# Shaping a nanobody against a STAS domain protein

The nanobody covers a mostly helical surface of a STAS domain-containing protein from Streptomycetaceae. Leucine, isoleucine and aromatic side chains make much of this patch hydrophobic, with polar and charged residues among them. All structures and effects on binding described here are computed, not measured, and may be mistaken.

Target sequence: MLITTTIDDGAAVISPRGEIDFDALPGLLAAARELPQSVTQVTWDLRQALFMDIAGLHLLIQQRLACLDTDRTLTVTGLSQQPLRLIRLAQQLFPAGDWGDFLPGGLWATAA

Starting nanobody: QVQLQESGGGLVQPGGSLRLSCAASGFTFSDYAMSWVRQAPGEGREWVSSINHNKSVTWYADSVKGRFTIARDNVKNTLYLLMDSLKSDDTAVYYCAKFDFSRRGGSPLYWGQGTQVTVSS

Structure prediction before any mutation:
Amino acid sequence: MLITTTIDDGAAVISPRGEIDFDALPGLLAAARELPQSVTQVTWDLRQALFMDIAGLHLLIQQRLACLDTDRTLTVTGLSQQPLRLIRLAQQLFPAGDWGDFLPGGLWATAA
Amino acid sequence: QVQLQESGGGLVQPGGSLRLSCAASGFTFSDYAMSWVRQAPGEGREWVSSINHNKSVTWYADSVKGRFTIARDNVKNTLYLLMDSLKSDDTAVYYCAKFDFSRRGGSPLYWGQGTQVTVSS
């Protein structure tokens, strides 16, 4: 898993390349945790993460909670076919997760 | 305290079948989706399958679709994985997993100690 983070004027973009699975989670969570406190906007650019399993759902929920706790906006962009199918399935598997927030047009797609 | 105990692994020939079981305790089993995750030697962990609380939705990794069946018994608090047409690539430790993705959930992930499945001739 290769993770690229760019920060410009309080906006961070985290761009993983590779599969989002349980082995990738510690590095992905660390990349977000290591962001400077001056960051107010976090974008996960998933264009190069063409596959994720249930560990990717874990990442999304953890990031929602973390960004709410630190008063940051969260945006998830670049979801490819397989991750989109999994997020839509999560609405049925895990109905309490508010998964529509991560889909195009959802709350996290309209960050201020 | 959430506890998950896997069993039913073993040595099987290619093309054979196994049924894995997971006994669950310490939570209201029938309220939660349950999952199977596996880890082959020297590899990362791979999600295998999930089933929702009332069995109406199942989801499988492409690598196992059509060969594996996830099932649950909400009276016995037991999760199952029925594995048919086993291949050498299915050799792994298989873990029962509980994911809680609610907004107020505690630990988002619990799993057991795993059960070894070995497919060899």

Numbering runs sequentially along each chain and follows no antibody scheme. CDR1, CDR2 and CDR3 are the binder's variable loops, and each variant is made from, and compared with, the best design so far.

## F101I

Binder Phe101, in CDR3, contacts target Ile54, Leu57, His58, Ile61, Phe94 and Trp99. Isoleucine here is predicted to weaken binding. The variant cannot be placed reliably, but a smaller, branched side chain probably cannot span this patch as a ring does.

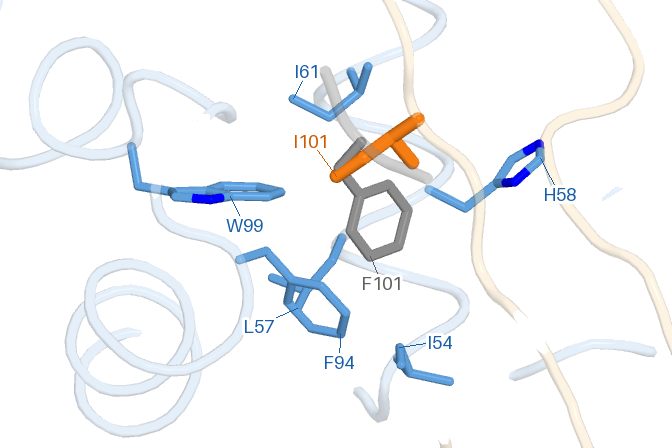
F101I overlaid on the earlier pose near target Ile54, Phe94 and Trp99, with the old side chain gray, the new orange and target residues blue. In every panel, a dashed line is a polar contact in that particular model; some don't hold up in repeat predictions, and the text doesn't count them.

## S35Y/F99L

Ser35 in CDR1 grazes target Ile54, while Phe99 in CDR3 lies against target Phe22, Ile54 and Phe94. The double variant is a poorer predicted binder. Its pose is uncertain, and either crowding by tyrosine or loss of the phenyl ring could be responsible.

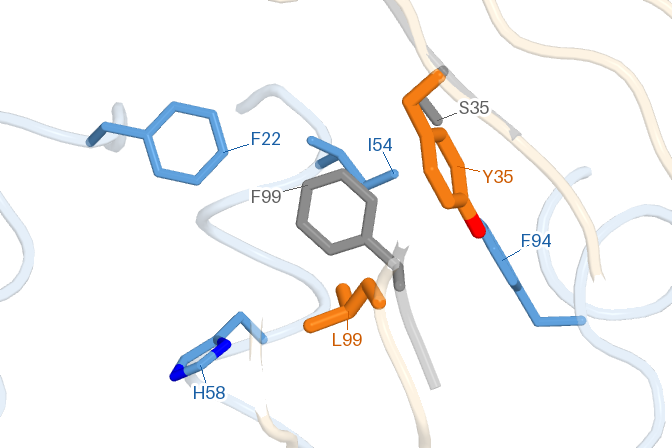
S35Y/F99L overlaid on the earlier pose, with target Phe22, Ile54, His58 and Phe94.

## N52V/W59I

In CDR2, Asn52 touches target Leu93 and Trp59 touches target Leu89. Replacing both is predicted to be damaging. No dependable pose emerges, and the two effects cannot be separated.

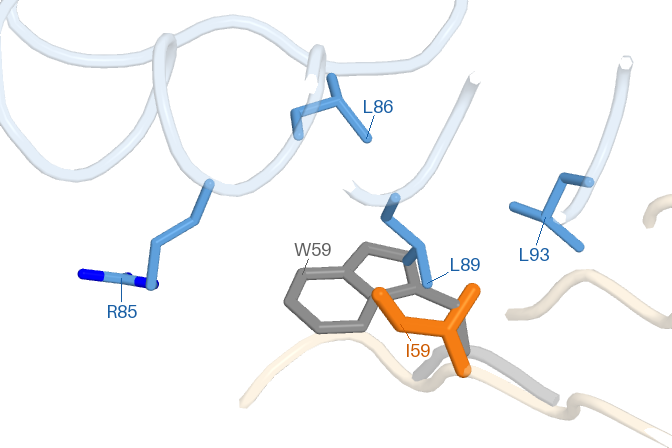
W59I overlaid on the earlier pose, near target Leu86, Leu89 and Leu93.

## W59T/F101G

These substitutions replace binder Trp59, on target Leu89, and binder Phe101, on the patch around target Ile61. By the model, the variant is less likely to bind. Its contacts are unresolved, though removing both rings plausibly leaves hydrophobic surface uncovered.

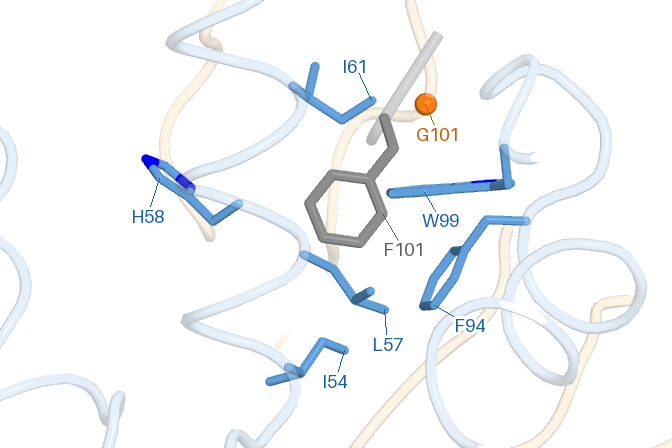
F101G overlaid on the earlier pose, near target Ile54, Ile61 and Phe94.

## S102Y

Ser102 in CDR3 only brushes target Ala96. Tyrosine is predicted to strengthen binding, and S102Y is carried forward. The ring rests on Ala96, and binder Arg103 gains a salt bridge to target Asp101, while binder Ser50 loses contact with target Leu93. Tyrosine may both cover the alanine and steady the loop.

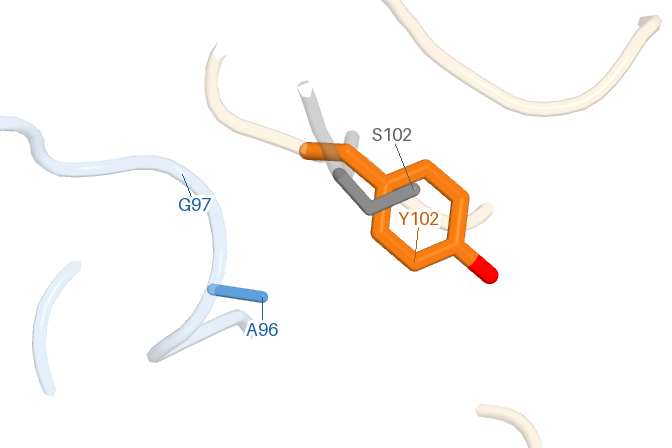
S102Y beside target Ala96 and Gly97.

## F101Y

This substitution adds a hydroxyl to binder Phe101, whose contacts run from target Ile54 to Trp99. It is predicted to be tolerated, with no clear gain, so phenylalanine stays. Tyr101 meets target Ile61, Phe94 and Ala96; binder Ser50 regains target Leu93, and binder Phe99 loses target Phe22. Given the isoleucine result, an aromatic ring seems to matter more than its exact contacts.

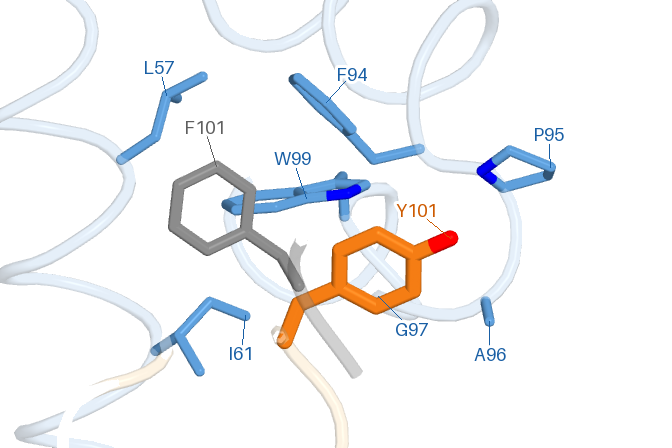
F101Y among target Ile61, Phe94, Ala96 and Trp99.

## F101S/R103K

Binder Phe101 covers its hydrophobic patch, while Arg103 in the same loop forms salt bridges with target Asp98 and Asp101. Serine and lysine here make a far poorer predicted binder, with no trustworthy pose. Because lysine keeps the charge, the lost ring is the likelier cause, although this variant does not isolate it.

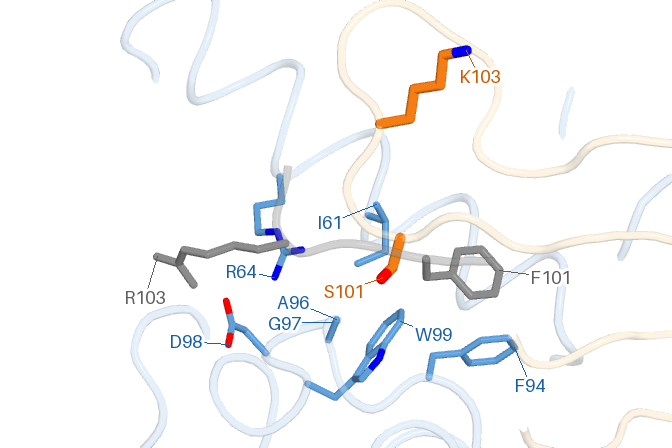
F101S/R103K near target Ile61, Arg64, Phe94 and Asp98.

## W59I/G105M

Binder Trp59 now spans target Leu86, Leu89 and Leu93, and Gly105 in CDR3 skims target Ile61 and Leu65. The pair is predicted to weaken binding. Ile59 reaches only Leu93, Met105 finds no lasting partner, and binder Phe101 loses target Ile54. Reduced coverage of the leucines may contribute.

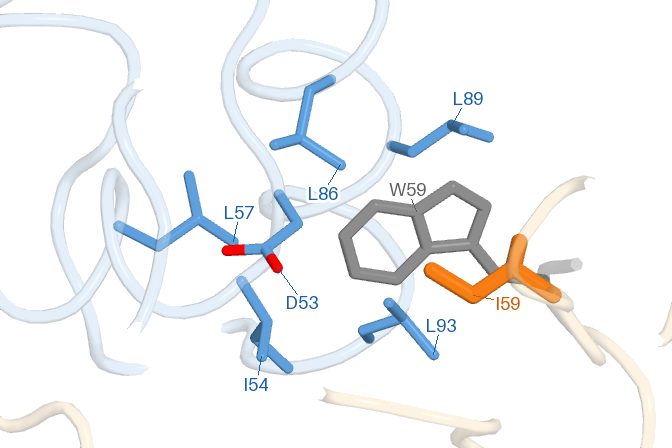
W59I facing target Leu86, Leu89 and Leu93.

## F99N/R104E

In CDR3, Phe99 sits against target Phe22 and Ile54, while Arg104 makes marginal contact with target Leu65 and Leu68. The model finds this variant much less likely to bind and cannot position it with confidence. A polar amide facing hydrophobic groups could be costly, as could the charge reversal.

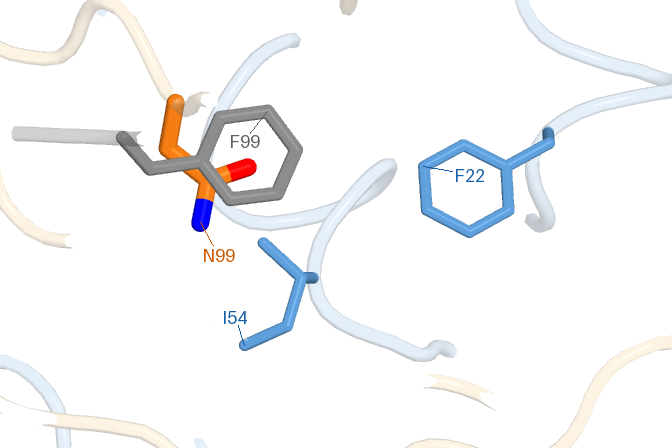
F99N beside target Phe22 and Ile54.

## W59M/Y102W

Binder Trp59 lies across target Leu86, Leu89 and Leu93, and binder Tyr102 on target Ala96. Changing both is predicted to be severely damaging. The new side chains keep those partners, binder Ser50 regains Leu93, and binder Arg103 loses its salt bridge to target Asp101. These modest changes do not explain so large a drop.

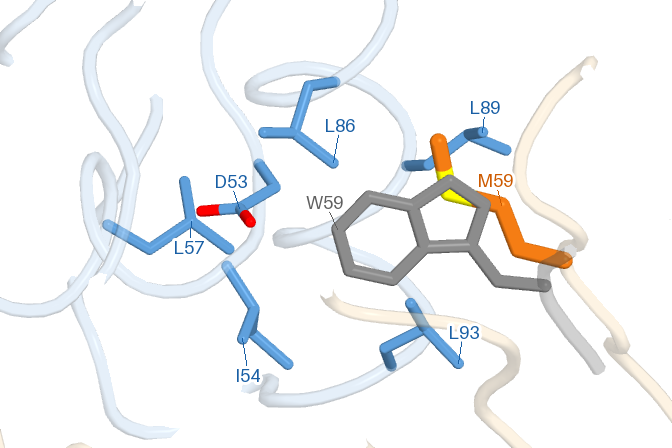
W59M with target Leu86, Leu89 and Leu93.

## Y102S/G105A

Binder Tyr102 covers target Ala96, while binder Gly105 lightly touches target Ile61 and Leu65. With serine and alanine, predicted binding is much weaker. The pose is unsettled; undoing S102Y probably contributes, and alanine may also restrict the loop.

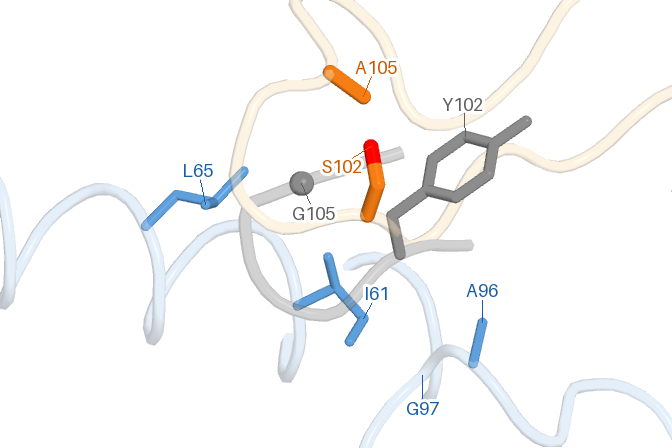
Y102S/G105A near target Ile61, Leu65, Ala96 and Gly97.

## Y102T

Here only binder Tyr102, on target Ala96, changes. Threonine gives a far poorer predicted binder. Its contacts cannot be assigned, but the result suggests that a short hydroxyl-bearing side chain cannot replace tyrosine's ring and reach.

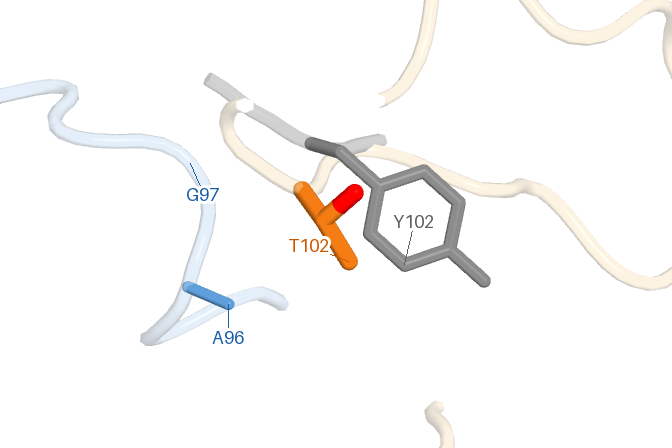
Y102T beside target Ala96 and Gly97.

## F99L

Binder Phe99, against target Phe22 and Ile54, now becomes leucine on its own. The substitution is predicted to be damaging. Leu99 touches target Ile54 and Phe94 but not Phe22, and contacts gained by binder Ser50 and Pro108 do not compensate. Hydrophobicity alone seems insufficient here without the ring's size and shape.

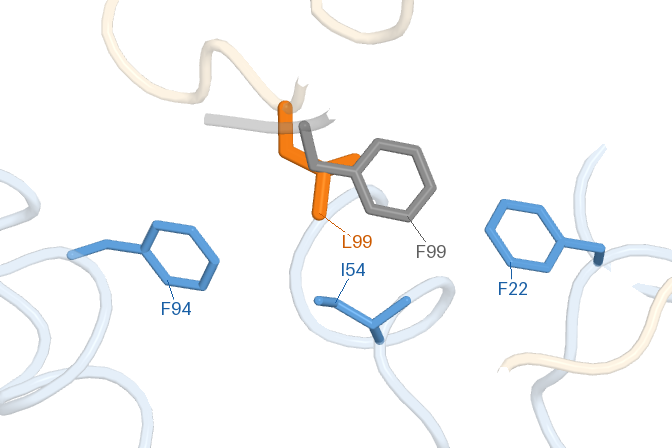
F99L among target Phe22, Ile54 and Phe94.

## V57M

Val57 in CDR2 nestles against target Gln92 and Leu93. Methionine makes binding far less likely, by the model. No reliable pose shows why, though a long, flexible side chain may fit badly where compact valine meets the helix.

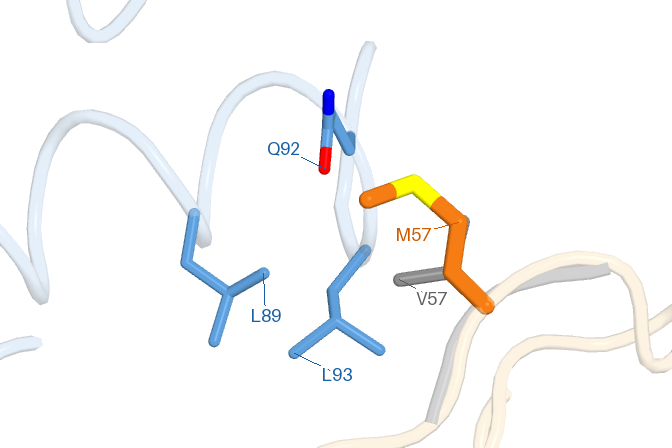
V57M overlaid on the earlier pose, with target Leu89, Gln92 and Leu93.

## P108Y/L109F

In CDR3, Pro108 has no persistent target contact, and Leu109 leans on target His58. Together these substitutions are predicted to be highly advantageous, and both join the best design so far. Phe109 contacts target Phe22 as well as His58, while Tyr108 has no stable partner on the target. Binder Ser50 regains target Leu93, and binder Val37 loses Phe22. Added aromatic packing is a plausible reason, but replacing proline could also reshape the loop, so neither substitution takes sole credit.

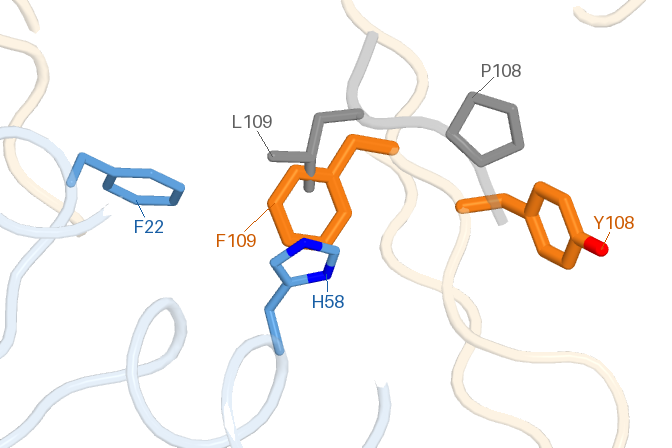
P108Y/L109F with target Phe22 and His58.

## R103N

Binder Arg103 has a salt bridge to target Asp98 and backbone hydrogen bonds with target Arg64 and Ala96. Asparagine leaves predicted binding essentially unchanged, and arginine is retained. Asn103 keeps the Ala96 backbone bond and lies against Asp98, hydrogen-bonding to it. Positive charge therefore appears dispensable here.

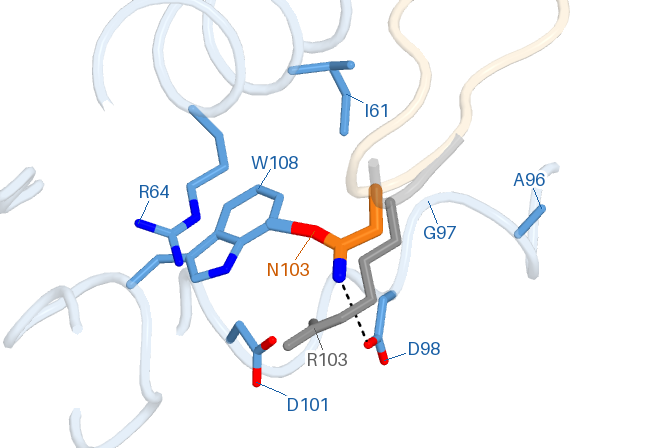
R103N near target Arg64, Ala96 and Asp98.

## Y102S/F109L

Binder Tyr102 rests on target Ala96, and binder Phe109 on target Phe22 and His58. Restoring their starting residues is predicted to weaken binding greatly. The pose shifts: Ser102 makes no sustained contact, Leu109 moves to target Leu93, and binder Asn52 and Val57 lose contacts as binder Trp47 changes partners. The two rings may jointly help orient the nanobody.

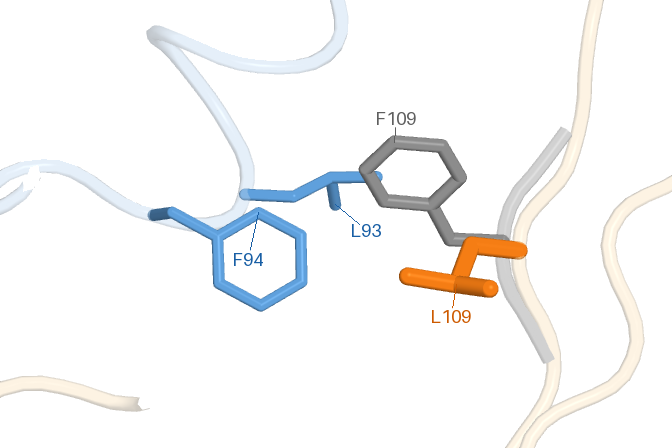
F109L with the earlier binder overlaid on the new pose, near target Leu93 and Phe94.

## W59M

Binder Trp59 now touches target Asp53, Leu86, Leu89 and Leu93. Methionine alone yields a poorer predicted binder. It keeps only Leu86 and Leu89, and a new hydrogen bond from binder Ser107 to target Gln62 does not make up the difference. Tryptophan's broad ring probably covers this surface better than a slender chain.

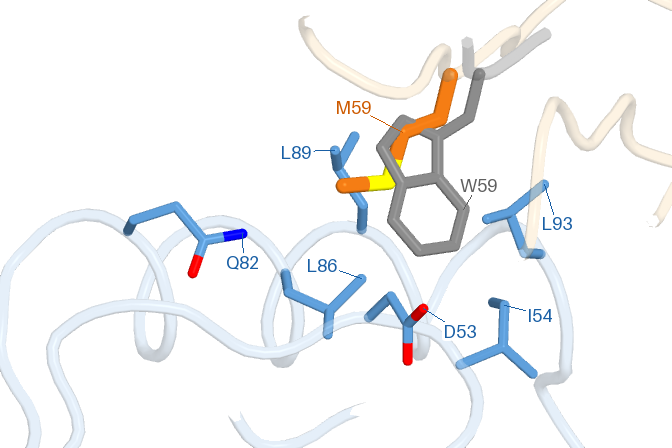
W59M near target Asp53, Leu86, Leu89 and Leu93.

## The resulting design

The best design overall carries S102Y/P108Y/L109F. It is a far better predicted binder than the start, with a confidently modelled interface.

Final sequence: QVQLQESGGGLVQPGGSLRLSCAASGFTFSDYAMSWVRQAPGEGREWVSSINHNKSVTWYADSVKGRFTIARDNVKNTLYLLMDSLKSDDTAVYYCAKFDFYRRGGSYFYWGQGTQVTVSS

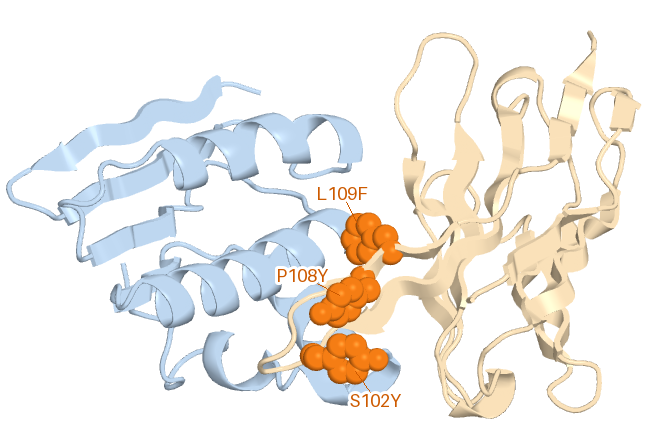
The whole final complex, with the target pale blue, the binder pale orange and the side chains changed by S102Y/P108Y/L109F as orange spheres.

## What this target wants

The predictions favor aromatic side chains across the hydrophobic surface. In CDR3, that means phenylalanine at 99 against target Phe22 and Ile54, phenylalanine or tyrosine at 101 by target Ile61 and Phe94, and tyrosine at 102 over target Ala96. Binder Tyr108 and Phe109 are favored as a pair, with Phe109 reaching target Phe22 and His58. Binder position 103 accepts either arginine or asparagine as a polar partner for target Asp98.

In CDR2, the predictions favor tryptophan at 59 across the target's leucines and compact valine at 57. They argue against methionine at either position, and against trading the interface rings for small, polar or aliphatic side chains.